User: The target is a DUF1687 domain-containing protein from Onygenales.

Target sequence: MFRFHKTLDIITLFHKPSLASSTKALNVLQKASTAIKERSTTSSSGAPLRGSDFELNVTEEPPTADQLSLIMDYMTSSPLASGGIGVGKPGDLVSGATDRPDAIKKLKENADSFIRPVVVDWNNGKAVVATSESAILKLLSEET

Starting antibody Fv, numbered sequentially along each chain: VH: QVQLQESGPGLVKPSETLSLTCTVSGFIVSNYDLHWVRQAPGKGLEWLGVIRKSGSTSYNTPFTSRLTISVDTSKNQFSLKLSSVTAADTAVYYCARTFAFALSHWGQGTLVTVSS VL: EIVLTQSPDFQSVTPKEKVTITCRASQSIEAKLHWYQQKPDQSPKLLIKHGFLPESGIPSRFSGSGSGTDFTLTINSLEAEDAATYYCQQNYGWPDTFGQGTKLEIK

Backbone model:
């Protein structure tokens, strides 16, 4: 029986299981999802967690060209992008890329050029590369 | 909780200046791009302009000579002034906030009638 | 400036039907197109961002697709509450522009 057909915020982890950093990112996101469902308002790092649930999407697929373009927009316009946690050049997302058009081109030429892990909060316009627990928790926090 | 609310006179005489204020809560005006959009009765949405978090503004082409959008950081408000109004400026005026490049939050709208 | 042309202007629809609304841009805007719903006497409400991404809290029956010049908003099983006017909007090129709107009514 389907009673609720409402969209949650979607957070995607672009995952690579062979990387310890990516597996750590997955564990942090799973713990945060559980804590938010149990209505925890504060993470262990002191940053307040968001007040509502999210859907965690874990994928080993690279982003589409449109998704990559959006991730780069988030990195340039987000407070996280300016603070060393989401501060990213196109080369931080796609190996060898020098600018936005080059990143899209290189991703189309070789999907393995995409650098993982990357965590994206699509609905709130946040993206974090080269992730750490503190970076992920900052992405999950509410900002004013 | 993010909220926006328009306020100002509902009636403005032709040739005068329409002046509206958007009062916000749940965010700081200087951290976001802030938009004005209007809708004439029975018509579609018309984008008027934006003031960006940098302080720069961009106005829709028909309004470049008549429109001013500004921010008051001390009151956490932003405003619209539209000079030399005519009956064609009768509309519901909305303030809105960008988040992730889309107009994610809108005020309730306020009707402004231009009539003598 | 970038002109957005919606189709149709108006459609009378039966509940439970699939509804498709299109938005065509006068030049490529990548995926920088957003869809809004406006019910009578209400403010516009963001539905779909970036051509494809549903806003949180909207019914899952709403979806968006397209990139470049041709975009589609789909309602997979129309509900009576979906009677509204729908607008596309682009922020790829200055100035921002809206489509002319598509009004849906329930038969």
């Amino acid at each position: 029986m389907f009673r609720f057909h409402k969209t949650l915020d979607i957070i995607t982890l672009f995952h690579k299981p062979s990387l310890a950093s990516s597996t750590k990112a997955l564990n942090v996101l799973q713990k945060a999802s559980t804590a938010i469902k149990e209505r925890s308002t504060t993470s262990s790092s002191g940053a307040p967690l968001r007040g509502s649930d999210f859907e965690l999407n874990v994928t080993e697929e690279p982003p589409t060209a449109d998704q990559l373009s959006l991730i780069m927009d988030y990195m340039t316009s987000s407070p996280l992008a300016s603070g060393g946690i989401g501060v990213g050049k196109p080369g931080d997302l796609v190996s060898g890329a020098t600018d936005r058009p080059d990143a899209i081109k290189k991703l189309k030429e070789n999907a393995d050029s995409f650098i993982r892990p990357v965590v994206v909060d699509w609905n709130n316009g946040k993206a974090v590369v080269a992730t750490s627990e503190s970076a992920i928790l900052k992405l999950l926090s509410e900002e004013t | 909780q993010v909220q926006l609310q328009e306020s100002g006179p509902g009636l403005v005489k032709p040739s005068e200046t329409l002046s509206l204020t958007c009062t916000v809560s749940g965010f700081i005006v200087s951290n976001y791009d802030l938009h004005w959009v209007r809708q004439a009765p029975g018509k579609g949405l018309e984008w008027l302009g934006v003031i960006r978090k940098s302080g720069s503004t961009s106005y829709n082409t028909p309004f470049t000579s008549r429109l001013t959008i500004s921010v008051d950081t001390s009151k956490n408000q932003f405003s619209l002034k539209l000079s030399s109004v005519t009956a064609a400026d009768t509309a519901v005026y909305y303030c809105a906030r960008t988040f992730a490049f889309a107009l994610s939050h809108w005020g309730q709208g306020t009707l402004v009638t231009v009539s003598s | 400036e970038i002109v957005l042309t919606q189709s149709p202007d108006f459609q009378s629809v039966t509940p439970k039907e699939k509804v498709t609304i299109t938005c065509r841009a006068s030049q490529s805007i990548e995926a920088k197109l957003h869809w809004y719903q406006q019910k009578p006497d209400q403010s516009p409400k963001l539905l779909i961002k970036h051509g494809f991404l549903p806003e949180s809290g909207i019914p899952s029956r709403f979806s968006g697709s397209g990139s470049g010049t041709d975009f589609t908003l789909t309602i997979n099983s129309l509900e009576a509450e979906d009677a509204a006017t729908y607008y596309c909007q682009q922020n790829y090129g200055w100035p921002d522009t809206f489509g002319q709107g598509t009004k849906l009514e329930i038969k």

Model: All structures and binding effects here are computed predictions, not experimental measurements.

User: What does VH F27V do?

Model: It is predicted to improve binding. In CDR-H1, VH F27 only grazes target T144, and valine makes no stable target contact in this design. Elsewhere, VH A100 comes to rest against target N124. The smaller side chain may let the loops settle differently, but its own contacts do not explain the gain. This design becomes the template for further edits.

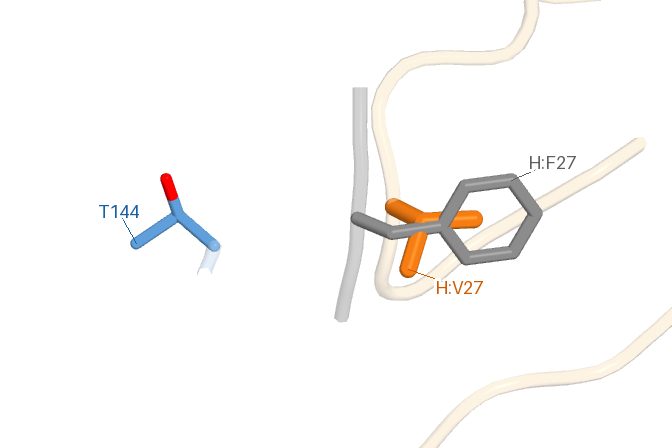
VH F27V near target T144, with the old side chain gray, the new one orange and target residues blue. Throughout, dashed lines are the polar contacts of just the one model drawn; the text counts only contacts that most of the models share.

User: What about VL S56R?

Model: The modelled interface improves. Serine at this CDR-L2 position hydrogen-bonds to target D9. Arginine lies against D9, forms a salt bridge with it, and hydrogen-bonds to target S52 and the backbone of target D53. Its length and positive charge appear to suit this acidic patch. The VL G57 backbone also gains a hydrogen bond to target T7. The template takes on R56.

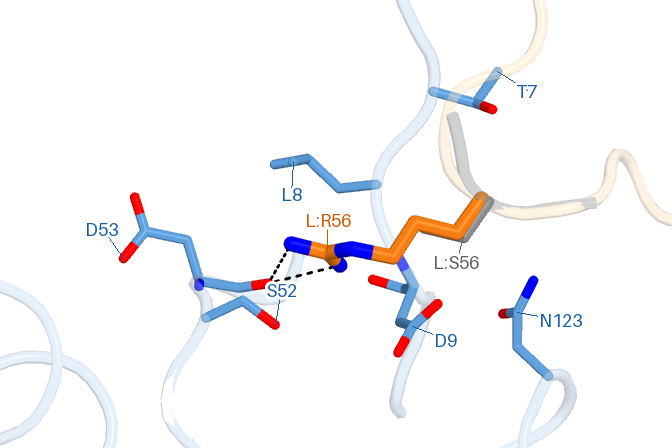
VL S56R with target D9, S52, D53 and their neighbours.

User: And VL K32Y together with VL H50L?

Model: The pair is predicted to be strongly deleterious. In the template, VL K32 in CDR-L1 forms a salt bridge with target D73, while VL H50 in CDR-L2 touches target L70 and hydrogen-bonds to target Y74. Tyrosine lacks the charge, and leucine's side chain cannot hydrogen-bond. Either loss could matter, but the edited antibody cannot be placed reliably on the target, so its contacts are unknown. Neither edit is kept.

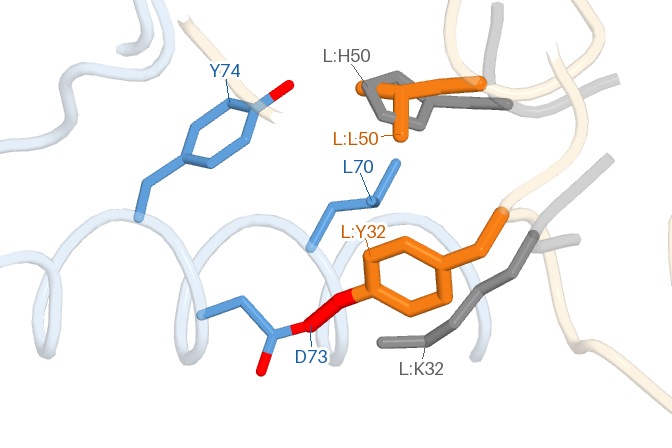
VL K32Y and H50L beside target L70, D73 and Y74.

User: How does VL R56K fare?

Model: It is predicted to bind worse. Lysine still lies against target D9 and hydrogen-bonds to target S52, but loses the salt bridge and the bond to the target D53 backbone. Positive charge alone seems insufficient: arginine's broad guanidinium group can engage more partners at once. R56 stays.

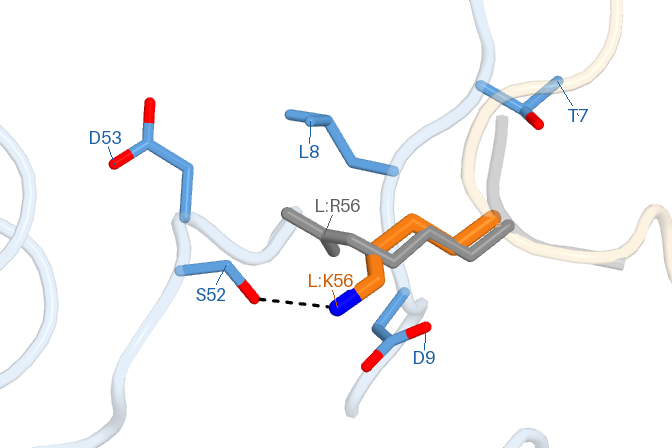
VL R56K near target D9, S52 and D53.

User: What happens with VH K53G plus VH F99Y?

Model: Together they are predicted to be neutral. VH K53 in CDR-H2 only brushes target S77, and glycine has no lasting contact. In CDR-H3, tyrosine keeps phenylalanine's packing against target N124 and adds a hydrogen bond to it. Both effects could be small, or they could cancel. The template is unchanged.

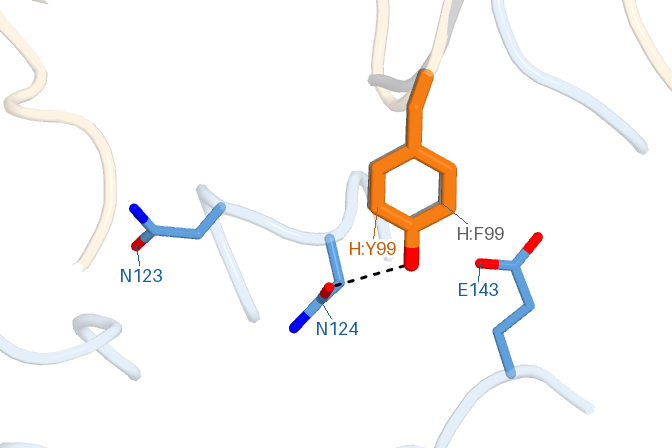
VH F99Y with target N123, N124 and E143.

User: What is the effect of VL P54Y?

Model: The modelled interface deteriorates sharply. Both residues at this CDR-L2 position sit against target T7 and hydrogen-bond through their backbone to target N123, and VL E30 even gains a bond to target S69. The contacts therefore do not explain the loss. Proline restricts backbone motion, so it may hold this loop in a useful shape. The template retains it.

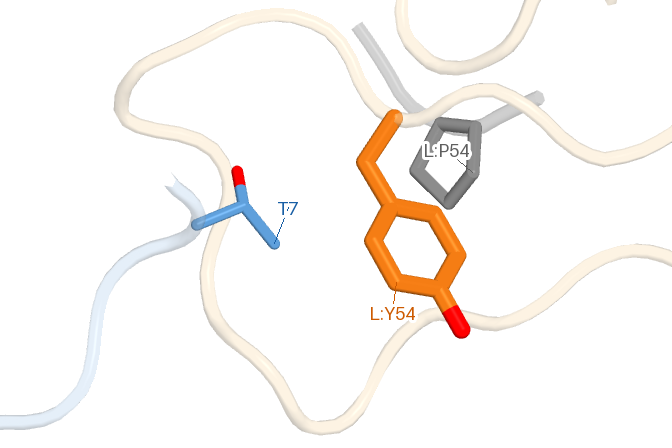
VL P54Y beside target T7.

User: And VH F101L?

Model: This edit is predicted to be beneficial. The CDR-H3 phenylalanine lies across target D73, Y74 and S77, whereas leucine touches only D73 and Y74. A smaller, branched hydrophobic side chain may fit this helix surface more comfortably than a flat ring, despite covering less of it. L101 joins the template.

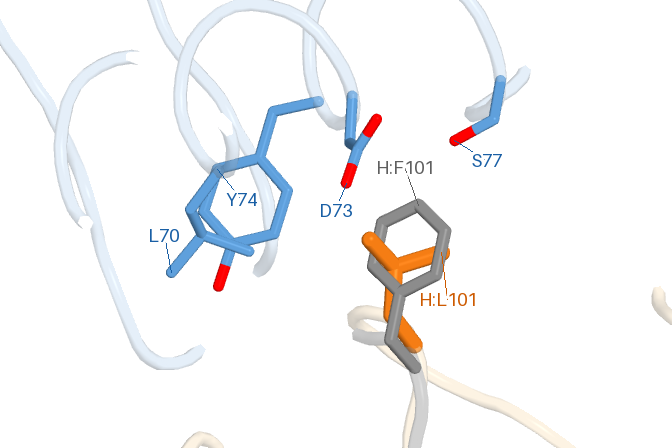
VH F101L with target L70, D73, Y74 and S77.

User: What does VH A100S do?

Model: It is predicted to impair binding. Alanine in CDR-H3 rests against target N124. Serine preserves that contact and adds a hydrogen bond to the target N123 backbone. One possible reason for the loss is that stripping water from the hydroxyl costs more than the new bond repays. Alanine stays.

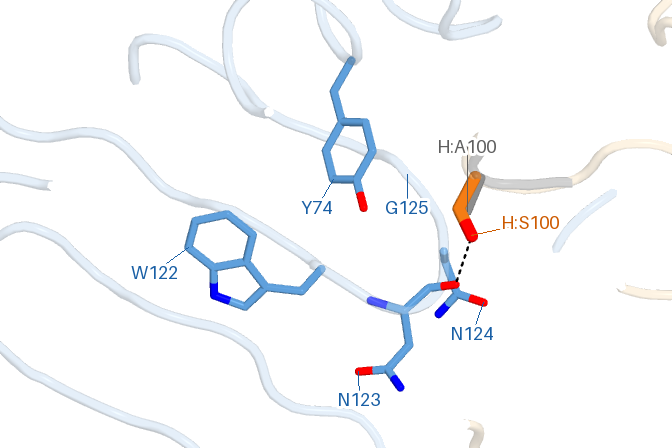
VH A100S near target Y74, N123 and N124.

User: How about VL R56S on the current template?

Model: Returning to serine is predicted to be deleterious. A hydrogen bond to target D9 replaces arginine's packing and salt bridge there, and the bond to target S52 disappears. VL G57 also loses a backbone hydrogen bond to target T7. Arginine's advantage thus persists alongside VH L101, and it remains in the template.

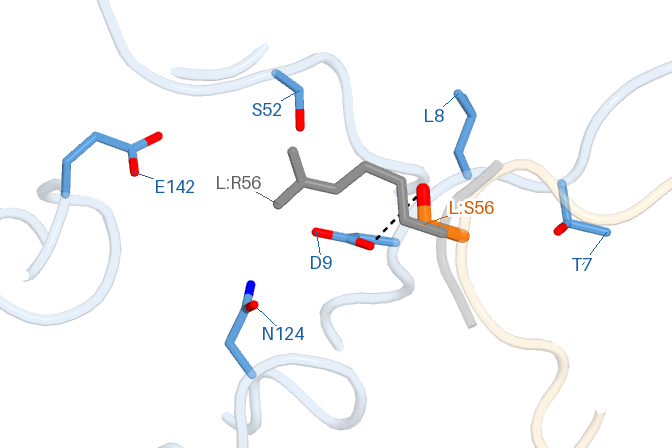
VL R56S with target T7, D9, S52 and nearby residues.

User: What about VH F99N?

Model: The modelled interface is about as good as before. Asparagine stays against target N124, as phenylalanine does, and hydrogen-bonds to target N124, E143 and the N123 backbone. VH I28 and N31 gain bonds to the target T144 backbone, and VH A100 meets target Y74. These additions bring no net predicted gain, perhaps because the polar groups merely exchange water for protein partners. The template keeps F99.

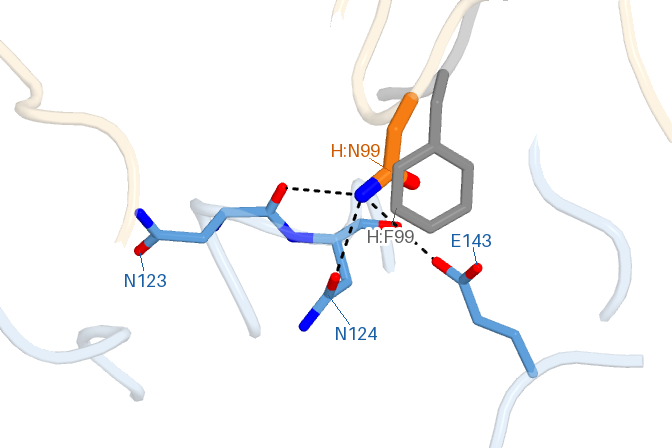
VH F99N beside target N123, N124 and E143.

User: And VH F99W combined with VL E55L?

Model: This design is predicted to bind worse. Tryptophan maintains the packing against target N124 and adds a hydrogen bond to it. In CDR-L2, VL position 55 bonds to target T7 through its backbone with either side chain. These contacts do not account for the decline. Tryptophan's bulk or the loss of glutamate's charge might, but the two cannot be separated here. Both edits are dropped.

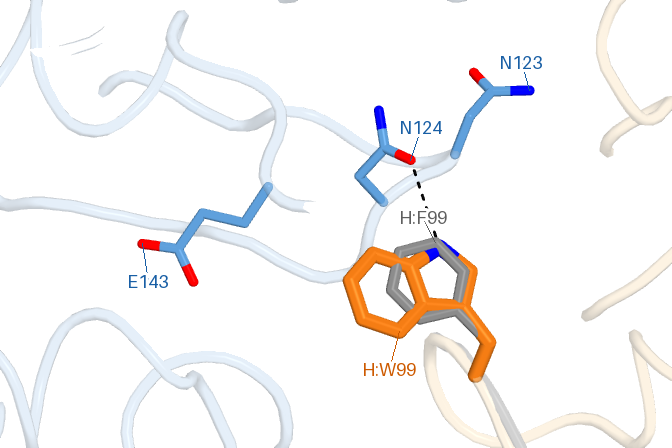
VH F99W near target N123, N124 and E143.

User: What comes of VH A102V with VL F52W?

Model: The pair is predicted to improve binding. Neither alanine nor valine at VH 102 in CDR-H3 has a persistent target contact. VL F52 in CDR-L2 has none in the template either, but the larger tryptophan reaches target W122, while VL K49 loses its packing against target N123. The new aromatic contact is a plausible cause, although valine could contribute indirectly. Both edits enter the template.

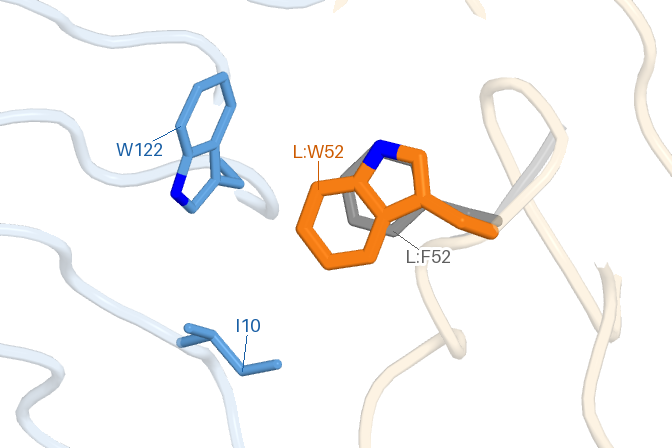
VL F52W with target I10 and W122.

User: How do VH F99G and VL R56L fare together?

Model: The modelled interface deteriorates. Glycine gives up the contact with target N124. Leucine rests against target L8, abandoning arginine's packing and salt bridge with target D9 and its bond to the target D53 backbone. New contacts from VH A100, VL E30 and VL K49 to target Y74, S69 and N123, respectively, do not compensate. The result fits the other replacements of R56, though glycine may share the blame. The template stands.

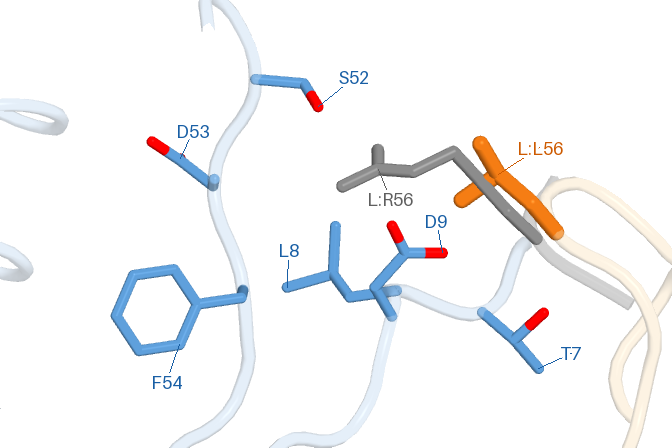
VL R56L near target L8, D9 and D53.

User: What does VH V27T do?

Model: It is predicted to be neutral. In the current template, valine touches target T144, while the similarly shaped threonine hydrogen-bonds to that residue's backbone. The target's chain end seems to accept either interaction, and valine stays.

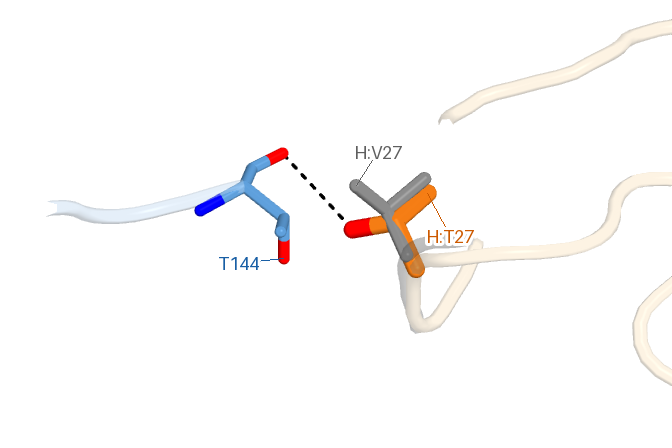
VH V27T beside target T144.

User: Which design is best overall?

Model: The design carrying VH F27V, F101L and A102V with VL F52W and S56R. It is predicted to bind far better than the start, and its interface is modelled with confidence.

Its sequence: VH: QVQLQESGPGLVKPSETLSLTCTVSGVIVSNYDLHWVRQAPGKGLEWLGVIRKSGSTSYNTPFTSRLTISVDTSKNQFSLKLSSVTAADTAVYYCARTFALVLSHWGQGTLVTVSS VL: EIVLTQSPDFQSVTPKEKVTITCRASQSIEAKLHWYQQKPDQSPKLLIKHGWLPERGIPSRFSGSGSGTDFTLTINSLEAEDAATYYCQQNYGWPDTFGQGTKLEIK

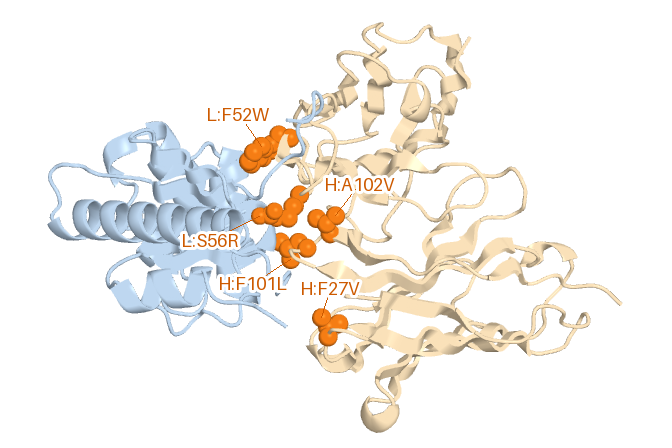
The final complex, with the target pale blue, the binder pale orange and side chains that differ from the start as orange spheres.

User: What does this target want from a binder?

Model: The predictions favor an interface built largely around CDR-L2 and the framework after it. VL 56 does best as arginine, reaching target D9 and the D53 backbone. Proline is strongly preferred to tyrosine at VL 54, in a stretch whose backbone bonds to target H5, T7 and N123. VL K32 and H50 supply charge and hydrogen bonding to target D73 and Y74, and are best not replaced together. Tryptophan at VL 52 against target W122 is favored, at least alongside VH V102.

In VH, the predictions favor modest side chains: leucine at 101 against the target helix, alanine rather than serine at 100, and valine or threonine at 27. VH 99 accepts phenylalanine or asparagine against target N124, while tryptophan and glycine appear only in paired edits that fare worse. Avoid treating lysine as equivalent to arginine at VL 56, or assuming that an extra hydrogen bond means better predicted binding.